Editing a minibinder against cytidylate kinase

The target was cytidylate kinase from Thermoprotei, or possibly one domain of it: MERGRGPVIAVSGSPGSGKTTYARYLSEKLGLRFISGGKVFRELAREKGLSLIELNKLASVDPRIDIELERKLLDEAMKGNVVIESHLAGWTLRGVADVLIYVKASLKSRLERISKRENRLIDDVLMETSWREAIEANRFLSLYAIDITDLTHFDIVLDTTYLSEEEAKELLFSLTRAILKKRLMTS

The starting binder was a 68-residue design: SKLKKMLKKYFKQFKKFFKALKKLYSPEDVKRIMSLYIKPLKQFFDETDEDNDEDTKEFFKEVEKLLE

Folding the sequences together gives this model.
Amino acid sequence: MERGRGPVIAVSGSPGSGKTTYARYLSEKLGLRFISGGKVFRELAREKGLSLIELNKLASVDPRIDIELERKLLDEAMKGNVVIESHLAGWTLRGVADVLIYVKASLKSRLERISKRENRLIDDVLMETSWREAIEANRFLSLYAIDITDLTHFDIVLDTTYLSEEEAKELLFSLTRAILKKRLMTS
Amino acid sequence: SKLKKMLKKYFKQFKKFFKALKKLYSPEDVKRIMSLYIKPLKQFFDETDEDNDEDTKEFFKEVEKLLE
Repeated sequence: MERGRGPVIAVSGSPGSGKTTYARYLSEKLGLRFISGGKVFRELAREKGLSLIELNKLASVDPRIDIELERKLLDEAMKGNVVIESHLAGWTLRGVADVLIYVKASLKSRLERISKRENRLIDDVLMETSWREAIEANRFLSLYAIDITDLTHFDIVLDTTYLSEEEAKELLFSLTRAILKKRLMTS
Repeated sequence: SKLKKMLKKYFKQFKKFFKALKKLYSPEDVKRIMSLYIKPLKQFFDETDEDNDEDTKEFFKEVEKLLE
């Protein structure tokens, strides 16, 4: 691992937490590349000759799809000078990232955001989201011994339930810059 | 009532999900997955002030009974 590759920031959070918005903002303010799990997932679908719907169905029954996604994100992180955003980046990039960020919000807030974004009834979103997240959490514990409910290794954990988007952006930028300054100075 | 109808729908889906999990996962994994699934449902009903409803309490009782 090369010290001069430039900073690596990992941003994780639950669906509907706003993690992509904040990760993109950080990349812009810090002048870094931005790689999202969603972008890489779309690239993976294209490589396999599948639609996004088809790849989602495959991923629901084949845990190796999620493993391949996280591997590709790791490869990008090793190039440095990047903000990597995905549900699991905060765990899979542990030991690689210079700053680990987790963004959370109350379940109700997350479900309302997803319901509006996808134009779906909140009851249906609740049922689908809850069991999908449970299966994912168990899969990562079983395959990698990663407990995604354990946030103790993150440098920053921000609950955005009662923060405006602007407030959350400024807090994350200020904290991230401060940590980077200390860590890159002492390396 | 509207809530009661929704809870019946949720319980039917829960039973199908539990049955499918038992075929695919170890008993330890089934228990963990179901625990992780139930927790956010309880939180959601608490956040919407439906956790004290008689039908909601009965729903979670039936779920816990099935999982014991």

Every structure and effect described here comes from a computer model of the interface, and none was measured.

1. We began with the binder edits D29→S/F44→L, and predicted affinity decreased. In the starting design, our first reference, D29 rested against target N138, and F44 against target L111 and L126. Both sit on the binder's second helix, and both replacements were smaller, so contact may have been lost at either site. The model could not place this candidate reliably, and we kept the reference.

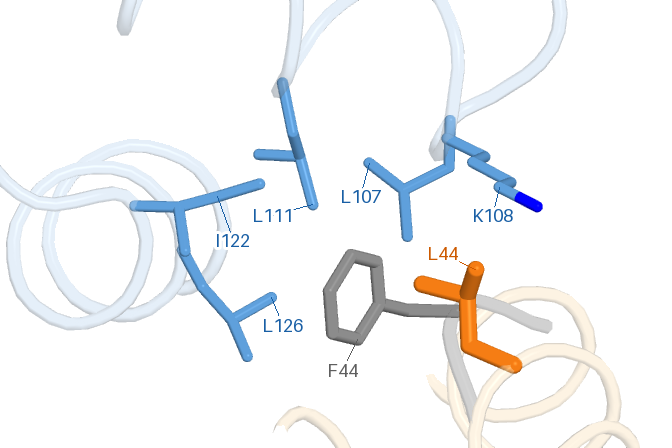
F44→L beside target L111 and L126, with the old side chain in gray, the new one in orange and target residues in blue. Only one of the repeated predictions is pictured each time, with dashes for its possible hydrogen bonds; the description keeps to bonds found in a majority of the models.

2. With F17→W/Q43→F, computed binding went down. F17, on the binder's first helix, had lain against target W131 and I135, while Q43, on the second, had no consistent partner. A larger ring at 17 might have crowded the site, but without a dependable pose we could not check that or separate the two edits.

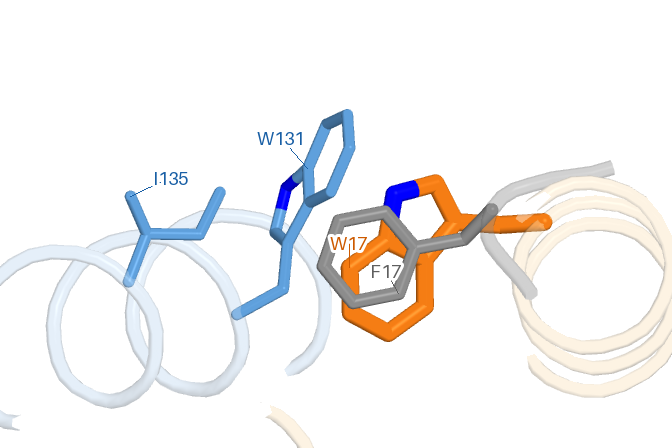
F17→W near target W131 and I135, with the candidate overlaid on the reference pose.

3. The candidate carrying M6→Q/I33→Y was less likely to bind, by the model. Binder M6 had touched target D123, and I33 had fitted against target A134 and N138. Tyrosine may be too bulky for a spot that suited the compact isoleucine, though the placement was too uncertain to show it. Neither edit was kept.

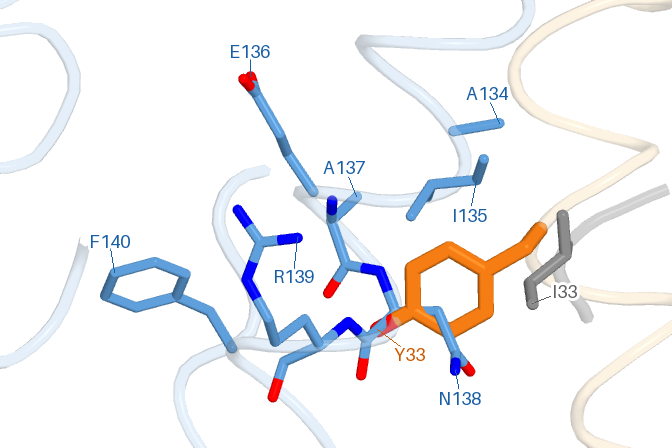
I33→Y near target A134, I135 and N138, superimposed on the reference pose.

4. Y10→F/D29→R lowered predicted affinity. The first edit took the hydroxyl off a ring that met target D123 and M127, and the second reversed the charge beside target N138. No trustworthy pose emerged, so the cause remained open and the reference stood.

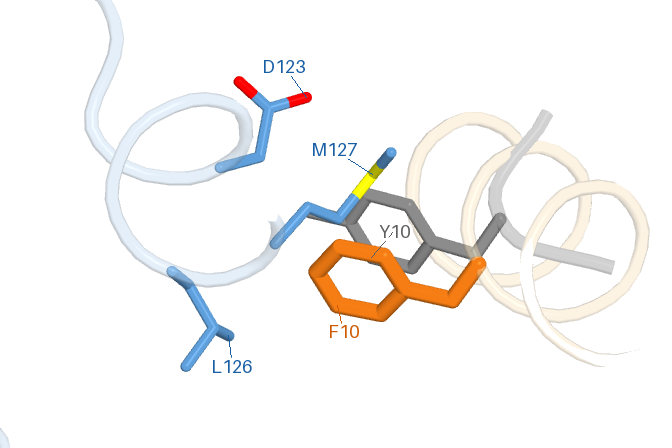
Y10→F beside target D123, L126 and M127.

5. For F17→H/D29→L, computed binding fell. Histidine put a smaller, more polar ring where the binder met target W131 and I135, and leucine offered no hydrogen-bonding group to target N138. Again the model settled on no convincing arrangement, and we stayed with the starting design.

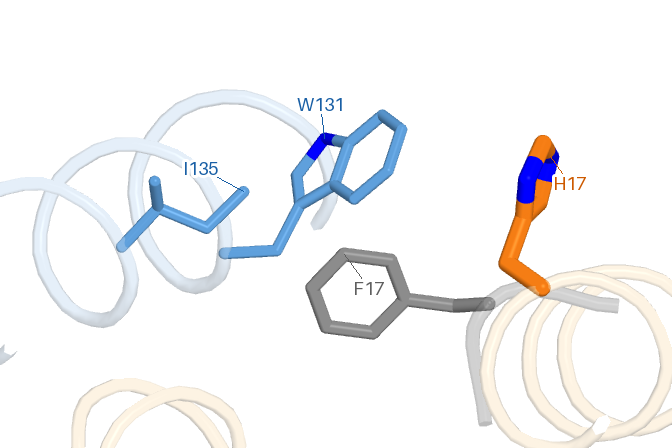
F17→H near target W131 and I135, laid over the reference pose.

6. Next came D29→E/Y37→F, and predicted affinity increased. Where binder D29 had leaned on target N138, E29 made a hydrogen bond to target S142, and binder R32 gained one to the same serine. F37 kept the tyrosine's contacts with target S130 and W131 and added M127. Glutamate's extra carbon plausibly supplied the reach, and a ring without a hydroxyl may suit that largely nonpolar patch, but either edit could have been responsible. This candidate became the reference.

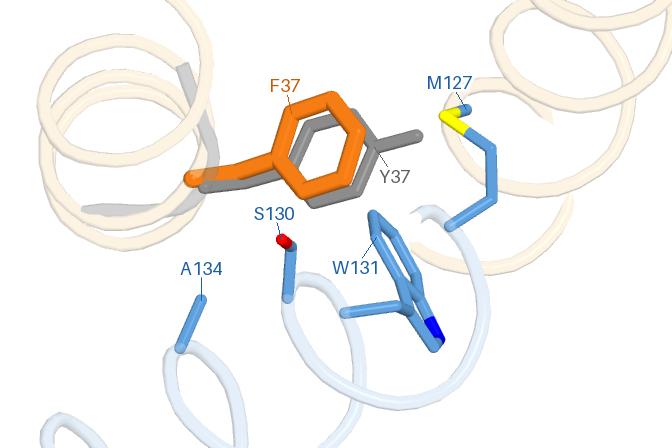
Y37→F among target M127, S130, W131 and A134.

7. R32→A/I33→L sent computed binding sharply down. Binder R32 had hydrogen-bonded to target N138 and S142 and lain along L141, while I33 had touched target A134, I135 and N138. Alanine cannot make those side-chain hydrogen bonds, which is a likely cost, although leucine's different branching may also have mattered. The model gave no reliable pose, and we dropped both edits.

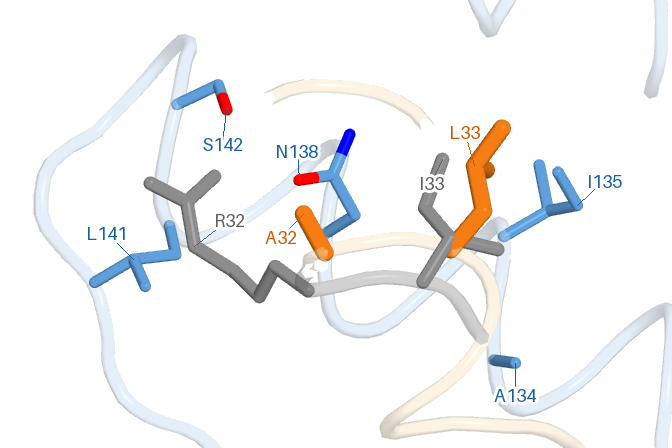
R32→A/I33→L near target A134, N138, L141 and S142, overlaid on the reference pose.

8. With F17→R/L21→A, the binder was far more likely to bind, by the model. Both first-helix residues had pressed on target W131. Afterward R17 still did, while A21 only grazed it. On the binder's second helix, I33 traded target A134 for W131, E29 picked up target N138 and P40 picked up S130, while L36 lost target A137.

Arginine can lay its long chain and flat, charged tip against a tryptophan ring, and trimming position 21 may have let the helices settle differently. Those are inferences, and neither edit was tested alone. We took this as the new reference.

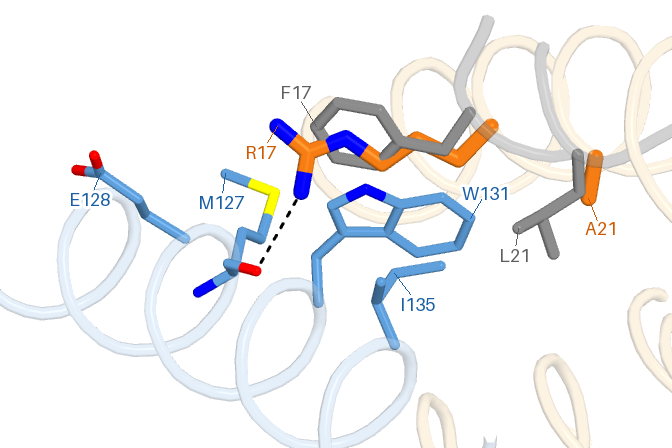
F17→R/L21→A around target W131, with M127, E128 and I135 nearby.

9. L36→Y/Q43→F produced a large decrease in predicted affinity. On the binder, Y36 added target A137 to leucine's contact with A134, F43 touched target L107 as glutamine had, and Y10 gained a hydrogen bond to target S130. However, binder E47 lost its hydrogen bonds to the target backbone at L107 and K108. Perhaps a bulky ring at 43, one helical turn away, disturbed them. Candidate 2 had also carried Q43→F, but never was it the only edit. The reference stayed.

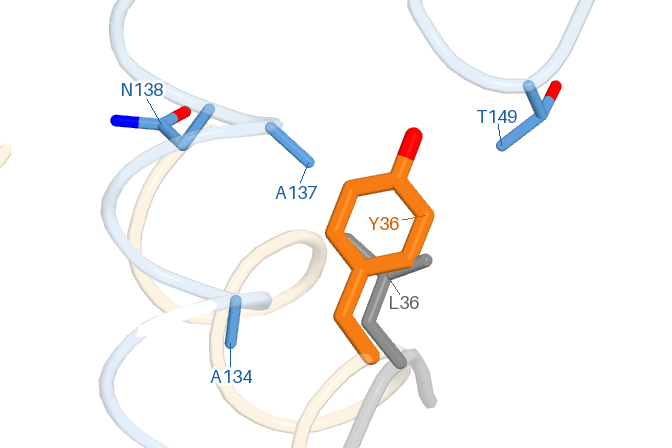
L36→Y beside target A134, A137 and N138.

10. After Y10→E/F37→L, computed binding was about the same. Binder Y10 had rested on target M127, whereas E10 touched target L126 and brought its negative charge close to D123. L37 retained the ring's contacts with target M127, S130 and W131, and binder F14 came onto M127. The binder also lost some contact with target L107 and, through P40, with S130. Gains and losses may have balanced, and we kept the reference.

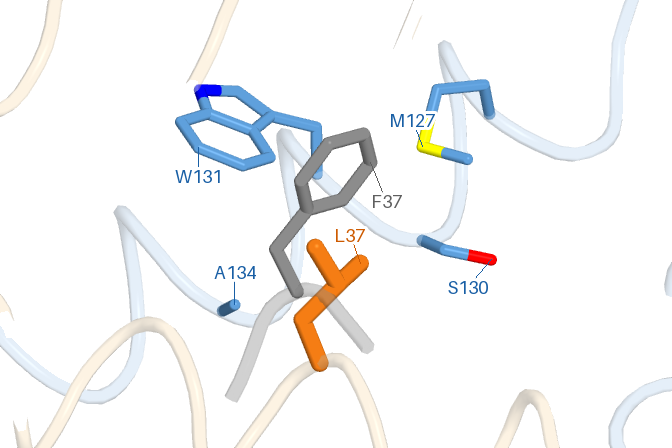
F37→L among target M127, S130 and W131.

11. Y10→D/F37→A left predicted affinity essentially unchanged. Binder D10 still touched target M127, though it placed a like charge near target D123. A37 reached only target W131, giving up M127 and S130, while binder Y25 lost target I135 and E47 lost its bond to the L107 backbone. Binder F14 now met both M127 and W131, and may have made up for the missing ring. Position 37 evidently did not have to be aromatic in this setting, but the edits were not carried forward.

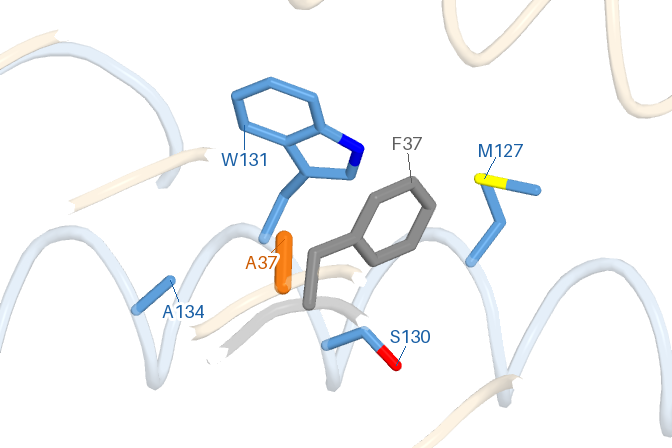
F37→A facing target M127, S130 and W131.

12. The L36→F/L41→F candidate was about as likely to bind as the reference, by the model. Binder F36 spread from target A134 onto A137 and L141, and F41 added target M127 to L126, while binder M34 lost target W131. Covering more nonpolar surface brought no predicted benefit here, so the reference stood.

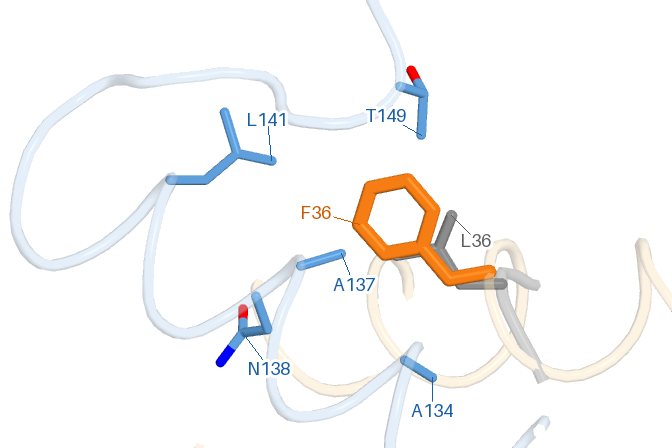
L36→F near target A134, A137 and L141.

13. With M6→R/P40→H, computed binding went up. Binder M6 had simply touched target D123, and R6 added a salt bridge to it. H40 kept proline's contact with target S130 and extended to E133. Binder A21 also settled onto target W131, and E47 onto K108. Both edits put suitable partners beside acidic target residues, and removing a proline may have steadied the second helix. We could not divide the credit, and both edits entered the reference.

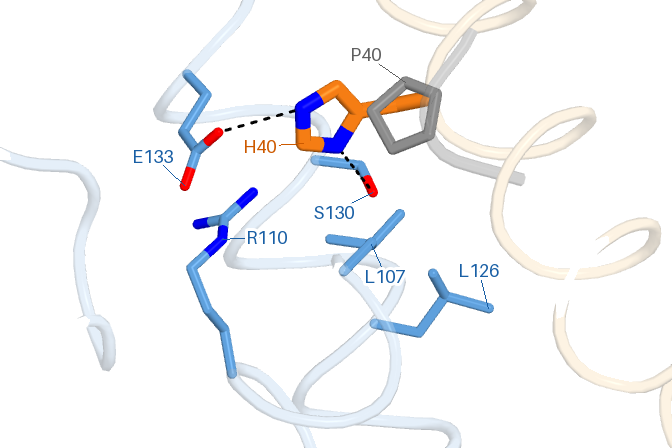
P40→H near target L107, S130 and E133.

14. Y10→M/I33→G decreased predicted affinity. In the current reference, binder Y10 hydrogen-bonded to target D123 and touched L126 and M127. M10 still met D123 and M127 but lacked the bond. Binder I33 had nestled against target W131, I135 and N138, whereas G33 scarcely brushed A134 and N138. Nearby, binder R32 lost its bond to target S142, and E29 exchanged its hydrogen bond to N138 for one involving backbone.

Since replacing Y10 had been tolerated in candidates 10 and 11, glycine seemed the likelier cause, as it removes a side chain and tends to loosen a helix. We discarded both edits.

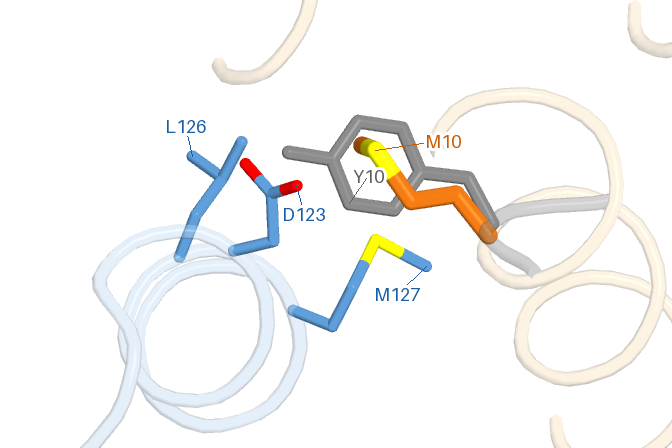
Y10→M beside target D123, L126 and M127.

15. L36→D/Q43→E made the binder more likely to bind, by the model. Binder D36 touched target A134 just as leucine had, so its contacts explained little. E43 kept glutamine's contact with target L107 and added a hydrogen bond to its backbone. Binder E47 let go of L107 and formed a hydrogen bond to target S106. Backbone NH groups near the start of a helix welcome carboxylates, which may be why two glutamates suited this site. This pair of edits gave us a new reference.

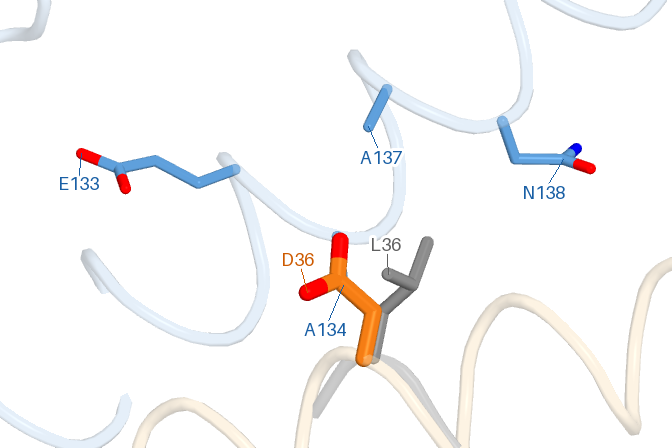
L36→D near target E133, A134 and A137.

16. For L41→F/F44→V, computed binding went down. Binder F41 extended from target L126 to M127 and S130. F44, however, had lain among target K108, L111, I122 and L126, and V44 reached only L107 and L126. Binder E43 also lost its hold on target L107, hydrogen bond included. L41→F had been tolerated in candidate 12, and shrinking F44 had accompanied a decrease in candidate 1, so the missing ring was the more probable cause. The reference was retained.

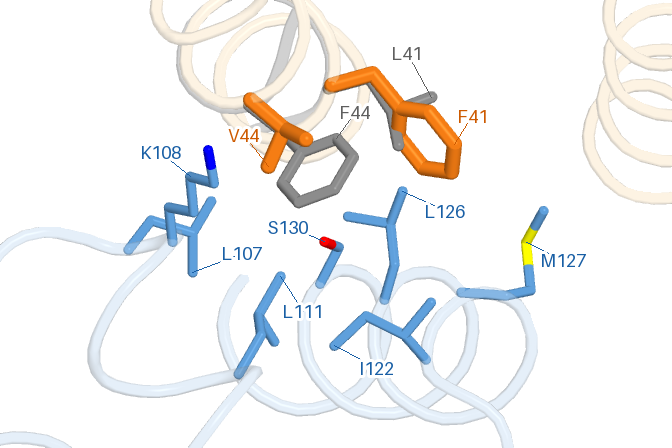
L41→F/F44→V near target L111, I122, L126 and M127.

The best design overall was candidate 15, whose predicted affinity was far above that of the start, with a confidently modelled interface. It carried M6→R/F17→R/L21→A/D29→E/L36→D/Y37→F/P40→H/Q43→E, and its sequence was: SKLKKRLKKYFKQFKKRFKAAKKLYSPEEVKRIMSDFIKHLKEFFDETDEDNDEDTKEFFKEVEKLLE

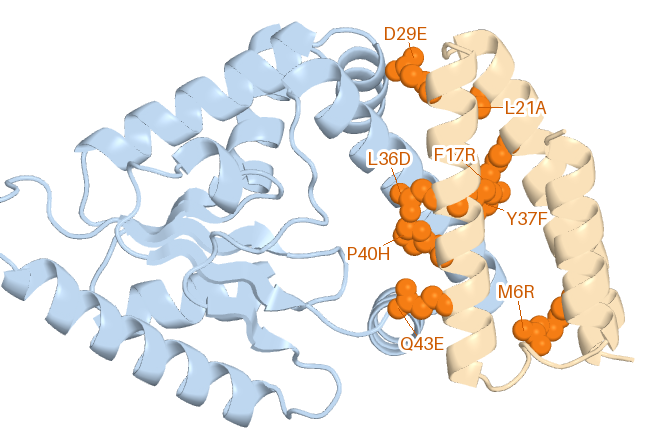
The final complex, with the target in pale blue, the binder in pale orange and side chains changed from the start as orange spheres.

So what did this target want from a binder? The predictions favored a nonpolar center with polar contacts around it, bearing in mind that every edit was tested in a pair. Binder F44 covered the patch formed by target L111, I122 and L126, with L41 alongside. Binder I33 lay against target W131 and I135, while R17, together with a small A21, also met W131. Position 37 faced the same area and tolerated phenylalanine, leucine or alanine.

Around that center, the model favored positive R6 and K9 opposite target D123 and D124, and long, hydrogen-bonding E29 and R32 opposite target N138 and S142. It also favored binder H40 beside target E133, and glutamates at 43 and 47 against target S106 and the backbone of L107 and K108.

The predictions argued against shrinking binder F44, stripping R32 of its side chain, replacing I33 or putting phenylalanine at 43. Larger rings at 36 and 41 added contact without raising computed binding, and position 36 needed no hydrophobic side chain at all.